Student: The target is a blue (type 1) copper domain-containing protein from Alphaproteobacteria, possibly just one domain of it: MFSEKVVYIDSGDTVFWKATDKGHNVEFVKGAVPTGVEAFKSKLNVDTEYKFSIPGIYAYWCTPHKTMGMIGFVVVGNDLSNFNDVAKKKFLGKSKKIAKTILEQINK

The starting binder is a nanobody, numbered sequentially along its chain: QVQLQESGGGLVQPGGSLRLSCAASGTLANIYTLGWYRQAPGKERELVASIDGDGDTLYAESVEGRFTISRDNVKNTLYLQMNSLKPEDTAMYYCRDFDGGSWGQGTQVTVSS

Predicted starting complex, target first:
Amino acid sequence: MFSEKVVYIDSGDTVFWKATDKGHNVEFVKGAVPTGVEAFKSKLNVDTEYKFSIPGIYAYWCTPHKTMGMIGFVVVGNDLSNFNDVAKKKFLGKSKKIAKTILEQINK
Amino acid sequence: QVQLQESGGGLVQPGGSLRLSCAASGTLANIYTLGWYRQAPGKERELVASIDGDGDTLYAESVEGRFTISRDNVKNTLYLQMNSLKPEDTAMYYCRDFDGGSWGQGTQVTVSS
Repeated sequence: MFSEKVVYIDSGDTVFWKATDKGHNVEFVKGAVPTGVEAFKSKLNVDTEYKFSIPGIYAYWCTPHKTMGMIGFVVVGNDLSNFNDVAKKKFLGKSKKIAKTILEQINK
Repeated sequence: QVQLQESGGGLVQPGGSLRLSCAASGTLANIYTLGWYRQAPGKERELVASIDGDGDTLYAESVEGRFTISRDNVKNTLYLQMNSLKPEDTAMYYCRDFDGGSWGQGTQVTVSS
């Protein structure tokens, strides 16, 4: 599991993901990031960092564990303008309830 | 509970190829994420490759470019094509249903001259 499921940062801030356990990576969820954000998919088992420039909500997951609840969200610049695009993303398995709960928290 | 059974392991010379198969007792199409792990003697089990229902794949760096994961939902089988095999690829290989968390019993791959 990612240690924090939702983080709030400013535009220009960097998030770090430490590879403390094997078998994990970080991948942006297609269609659930702000317009203009390029696809991002880190290598398995490596420390990963990403500098967030475009404001909005970014959903991400561990590629192989995307149905097992290993998902997370980064809110950049308190910009919720893409909330509806993120909320319409269909999460599966254990991740469905987790995503619903987190998105309700972001929207309040 | 899905039962998984691997096959296709064996002894091969360095540079050789093998194709592993994983048959599921249930309908493979109902499993969104599948993958292959391996465990060498004295080491922890490690993820080798995964594939999801949309065809999105992920590989360990040590096998990228040499191994190809694929799934055939009609034949109800997950595959791992292993090319350019090296001695460090020697391990017991397991398939995994990531959705349910089930494991196969494993198939041995030995790369030796």

Tutor: Every structure and binding effect we discuss is predicted by computer, not measured in a laboratory.

Student: What does the swap F98L in the binder's CDR3 do?

Tutor: Predicted affinity falls sharply. Phe98 rests against the target's Pro64, His65 and Met68, whereas the leucine variant has no reliable docked position. Leucine is also hydrophobic, but probably cannot cover those residues as a broad, flat ring does.

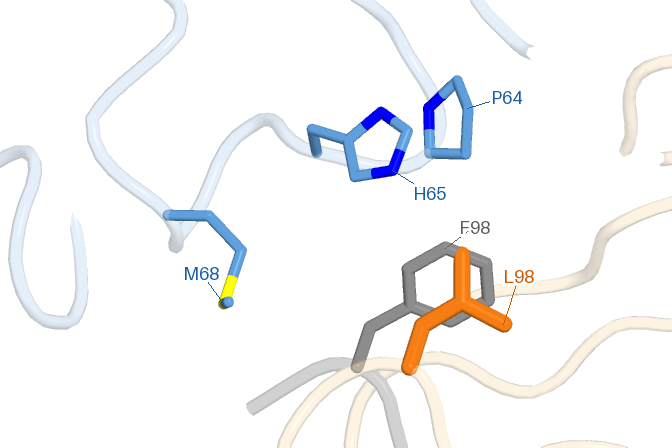
F98L by the target's Pro64, His65 and Met68, with the old side chain gray, the new one orange and target residues blue. In every panel, a dashed line is a polar contact in that particular model; some don't hold up in repeat predictions, and the text doesn't count them.

Student: And Y32L, in CDR1?

Tutor: It is far inferior by the score. The binder's Tyr32 lies against the target's Lys66, Thr67 and Leu92. With leucine, the complex cannot be placed with confidence, perhaps because the shorter side chain fails to span that surface.

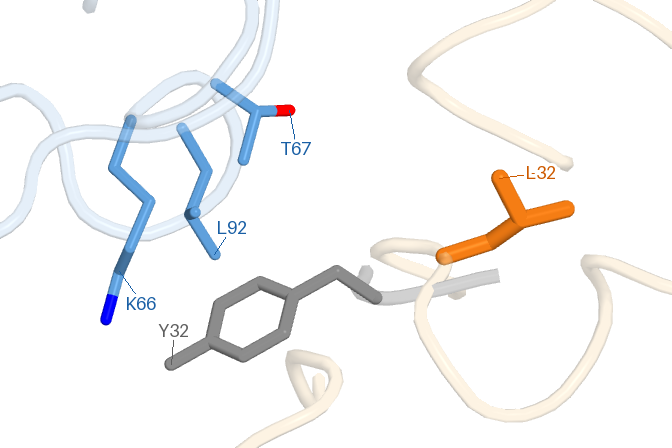
Y32L beside the target's Lys66, Thr67 and Leu92.

Student: What about L58F, in CDR2?

Tutor: Predicted affinity decreases greatly. The binder's Leu58 sits among the target's Asn25, Leu44, Thr63 and Pro64, and phenylalanine leaves the binding arrangement uncertain. A rigid ring may be too bulky for that space.

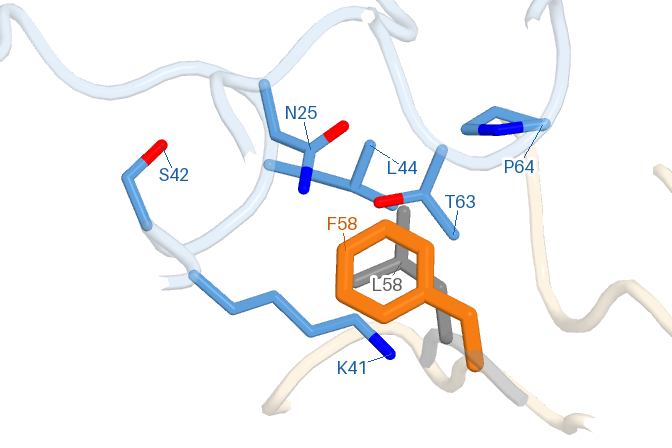
L58F among the target's Asn25, Leu44, Thr63 and Pro64.

Student: Back in CDR1, how does T33A fare?

Tutor: There is a large fall in predicted affinity. The binder's Thr33 touches the target's Pro64, and the alanine variant yields no dependable complex. Trimming away both a methyl and a hydroxyl plausibly spoils the fit against the proline.

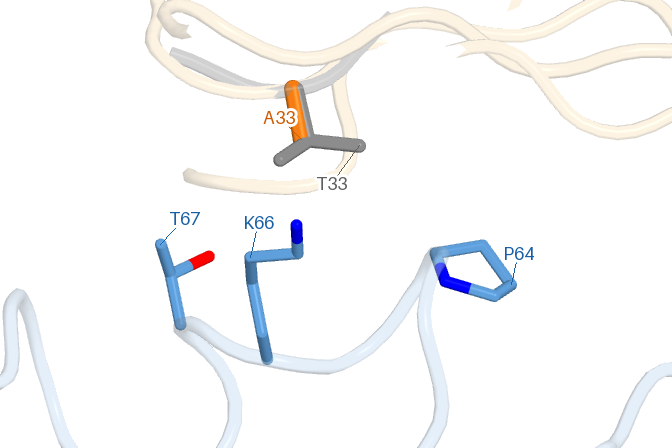
T33A, laid onto the earlier design's pose, near the target's Pro64, Lys66 and Thr67.

Student: What happens with D99E, in CDR3?

Tutor: Predicted affinity rises, and this variant replaces the start as the incumbent, our best design so far. The binder's Glu99 hydrogen-bonds to the target's Thr67, just as Asp99 does, while the binder's Ser50 loses touch with the target's Pro64. An extra methylene might let the carboxylate reach its partner more comfortably, but the contacts alone do not explain the gain.

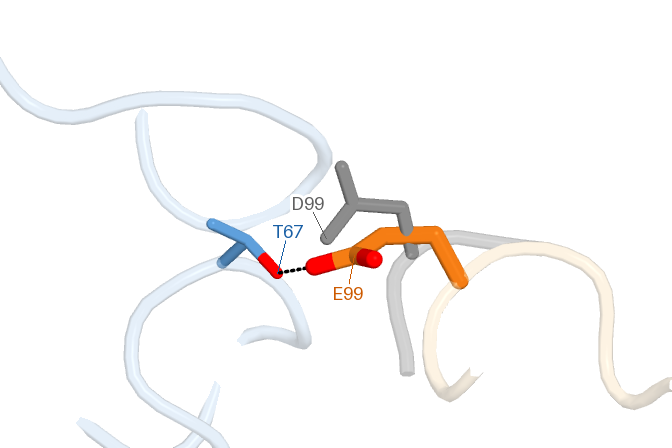
D99E next to the target's Thr67.

Student: With Glu99 in place, what does Y32F do?

Tutor: Predicted affinity drops steeply. Tyrosine meets the target's Lys66, Thr67 and Leu92, but phenylalanine gives no trustworthy placement. Only the hydroxyl is missing, so it appears to matter, although no hydrogen bond from it to the target is evident.

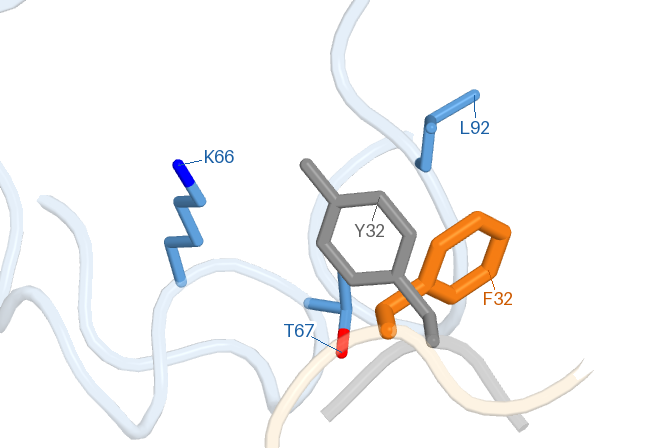
Y32F beside the target's Lys66, Thr67 and Leu92.

Student: How about L58S?

Tutor: Predicted affinity increases greatly, making this the incumbent. Serine keeps leucine's contacts with the target's Leu44 and Thr63 and gives up Asn25 and Pro64. Meanwhile, the binder's Tyr59 gains a backbone-to-backbone hydrogen bond with the target's Leu44, and the binder's Glu61 and Glu64 settle against the target's Val46 and Lys43, respectively. A small side chain seems to let this stretch of the nanobody approach more closely, so one residue touches less while its neighbours touch more.

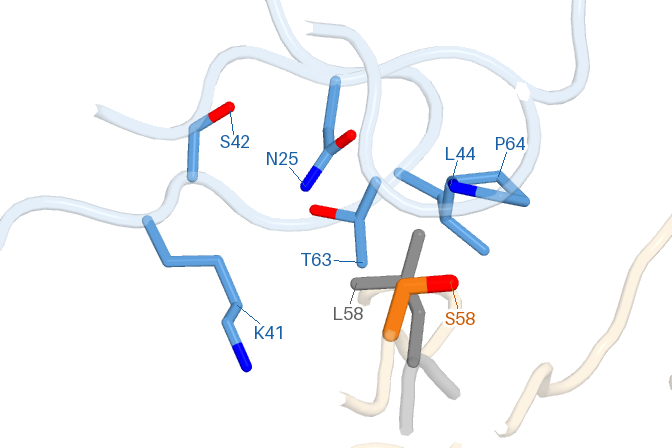
L58S among the target's Asn25, Leu44, Thr63 and Pro64.

Student: And the adjacent swap, Y59I?

Tutor: It is superior by the score, so Ile59 joins Ser58 and Glu99 in the incumbent. The backbone hydrogen bond to the target's Leu44 persists, and isoleucine adds contact with the target's Lys43. Lysine has a hydrocarbon stem below its charged tip, which may suit a branched, nonpolar partner.

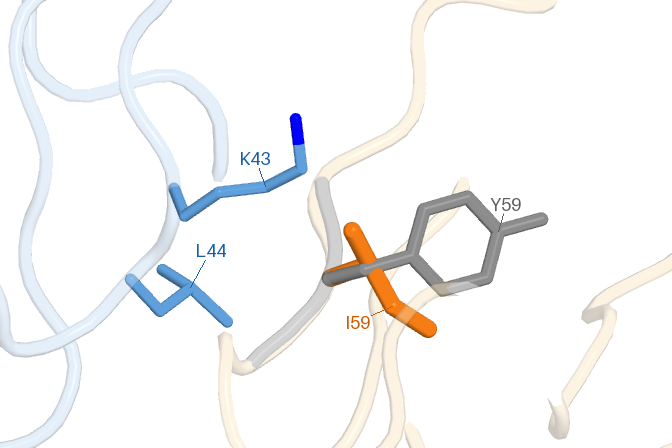
Y59I beside the target's Lys43 and Leu44.

Student: Elsewhere in CDR2, what comes of S50A?

Tutor: Predicted affinity decreases. In the incumbent, the binder's Ser50 is back against the target's Pro64, which alanine only grazes. The binder's Tyr32 and Asp56 pick up contacts with the target's Lys66 and Thr63, respectively, but these apparently do not compensate. The serine hydroxyl may help fill the space beside the proline.

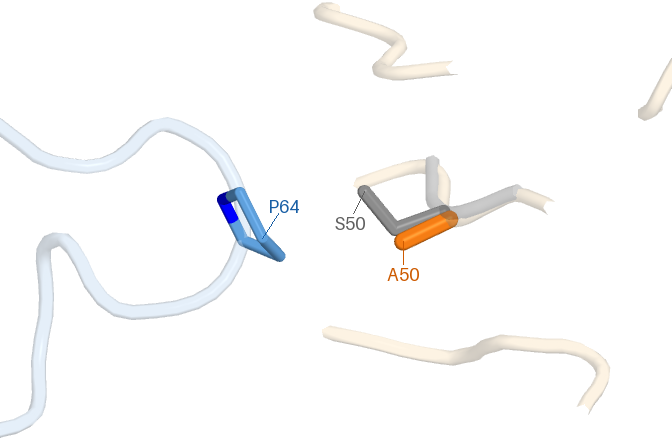
S50A next to the target's Pro64.

Student: What does the next step, T33V, give?

Tutor: A result inferior by the score. Valine has nearly the shape of threonine and still meets the target's Pro64, so the contacts do not account for the decline. Since alanine and valine both lack the hydroxyl, that group may matter alongside the branched shape.

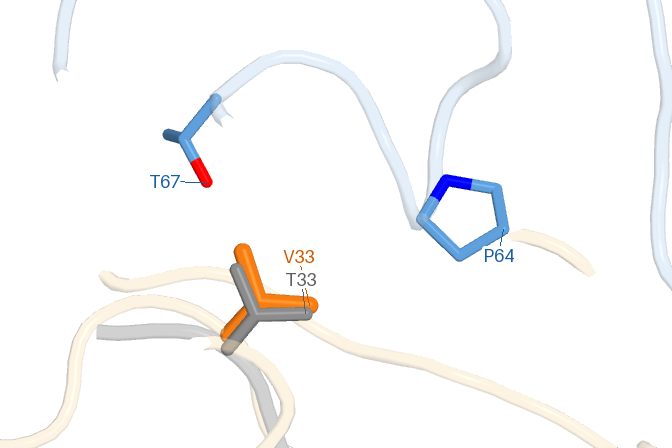
T33V near the target's Pro64 and Thr67.

Student: Returning to CDR3, how does F98R do?

Tutor: Predicted affinity falls a long way. Phenylalanine's contacts with the target's Pro64, His65 and Met68 give way to an unresolved binding position. Arginine is flexible and charged, presumably a poor match for this largely nonpolar patch. Together with the leucine result, that suggests a preference for the aromatic ring.

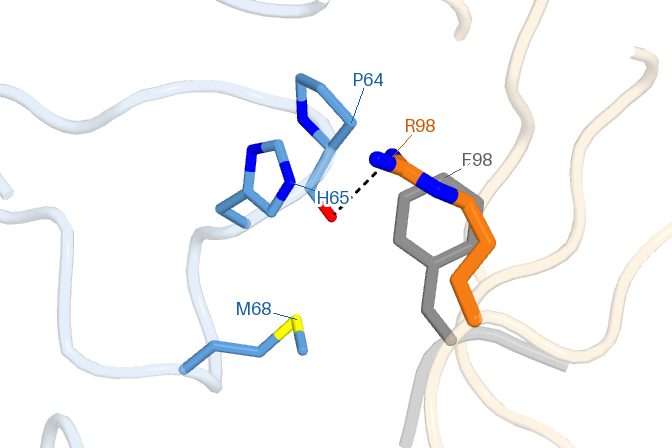
F98R by the target's Pro64, His65 and Met68.

Student: What about S58H?

Tutor: It is much inferior by the score. The binder's Ser58 fits against the target's Leu44 and Thr63, while histidine gives no convincing docked arrangement. Polarity alone therefore seems insufficient. Like phenylalanine, histidine brings a ring to what is probably a tight space.

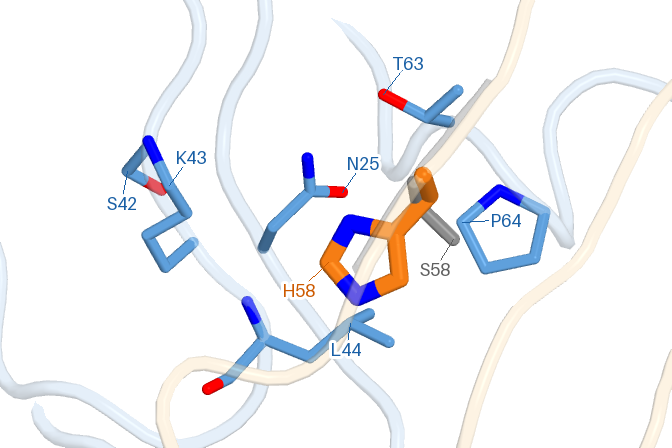
S58H, laid onto the earlier design's pose, near the target's Asn25, Leu44, Thr63 and Pro64.

Student: And Y32L again, this time on the current incumbent?

Tutor: Predicted affinity decreases sharply. Here the binder's Tyr32 contacts the target's Thr67 and Leu92, whereas leucine just brushes Thr67 and misses Leu92. That supports the idea that it lacks the reach, even with the interface improved elsewhere.

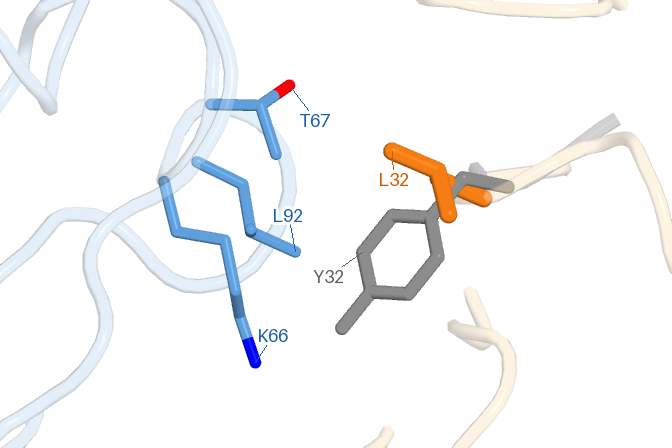
Y32L near the target's Lys66, Thr67 and Leu92.

Student: What if S58L restores the original residue?

Tutor: The fall in predicted affinity is large. Leucine keeps the target's Leu44, regains Asn25 and Pro64, and loses Thr63. The binder's Ile59, however, loses both its contact with the target's Lys43 and its backbone hydrogen bond to Leu44, and the binder's Ser50 parts from Pro64. The likely reading is that bulk at position 58 props the neighbouring backbone away from the target.

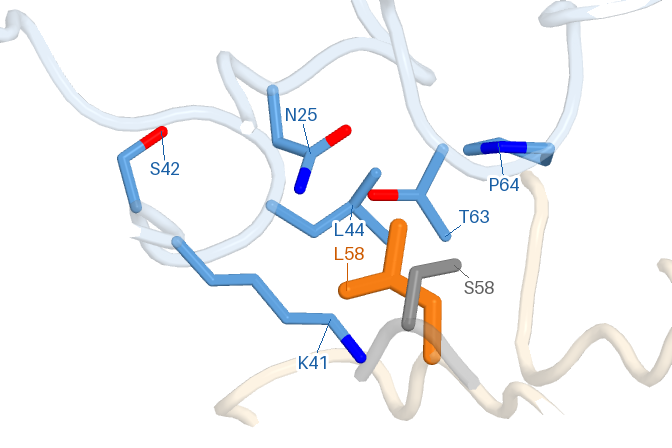
S58L among the target's Asn25, Leu44, Thr63 and Pro64.

Student: How does Y32R turn out?

Tutor: Far inferior by the score. Where tyrosine meets the target's Thr67 and Leu92, arginine finds no lasting partner, and the binder's Ser50 also slips off the target's Pro64. Length alone is evidently not enough, and a positive charge may be unwelcome near the target's Lys66.

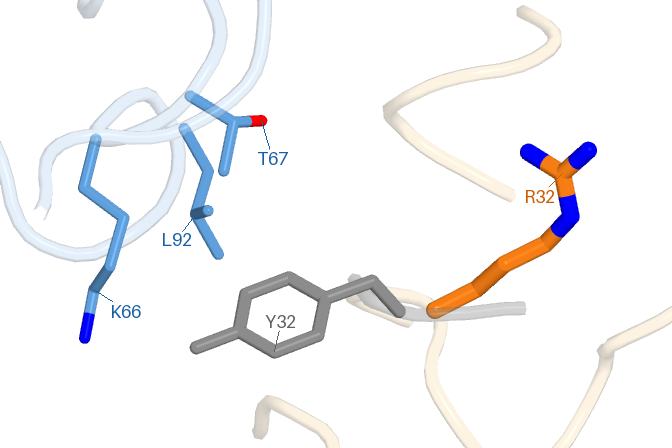
Y32R near the target's Lys66, Thr67 and Leu92.

Student: And the opposite charge, Y32E?

Tutor: Predicted affinity falls, though less than with arginine. Glutamate only skims the target's Thr67 and Leu92, which tyrosine contacts more fully. A negative charge might be better tolerated near the target's Lys66, but no salt bridge appears, and the incumbent keeps Tyr32.

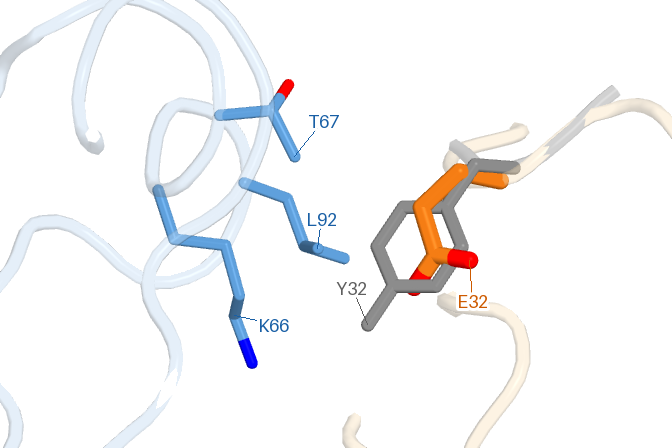
Y32E near the target's Lys66, Thr67 and Leu92.

Student: Which design comes out best overall?

Tutor: The one carrying L58S, Y59I and D99E. It is far superior to the start by the score, and its interface is predicted with confidence. Its sequence is: QVQLQESGGGLVQPGGSLRLSCAASGTLANIYTLGWYRQAPGKERELVASIDGDGDTSIAESVEGRFTISRDNVKNTLYLQMNSLKPEDTAMYYCRDFEGGSWGQGTQVTVSS

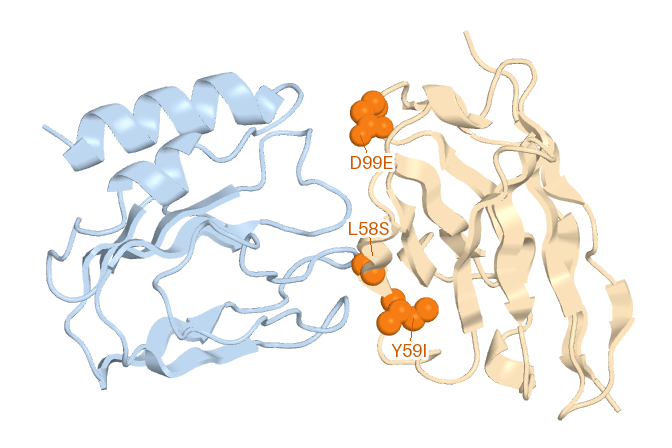
The whole final complex, with the target pale blue, the binder pale orange and side chains that differ from the start as orange spheres.

Student: So what does this target want from a binder?

Tutor: The predictions favor a close fit around the target's loop from Thr63 to Met68. On the binder, that means aromatic Phe98 against Pro64, His65 and Met68, with the small hydroxyl-bearing Thr33 and Ser50 also meeting Pro64. Tyr32, with both ring and hydroxyl, is preferred against the target's Thr67 and Leu92, and glutamate beats aspartate at binder position 99 as a hydrogen-bond partner for Thr67.

They also favor a close approach to the target's Lys43 and Leu44. A small serine at binder position 58 appears to let the backbone at 59 hydrogen-bond to Leu44, while isoleucine at 59 adds contact with Lys43. The binder's framework contributes through Leu47, Ala60, Glu61 and Glu64. Acidic binder residues form salt bridges with the target's lysines: Glu46 with Lys22, Asp52 with Lys66, and Asp56 with Lys41 and Lys66, although Asp56 also lies near the target's like-charged Glu27. No swap tests these framework contacts or salt bridges directly.

The predictions argue against leucine or a ring at binder position 58, leucine or arginine at 98, and removing the hydroxyl at 32, 33 or 50. Neither a positive nor a negative charge makes up for losing the tyrosine at 32.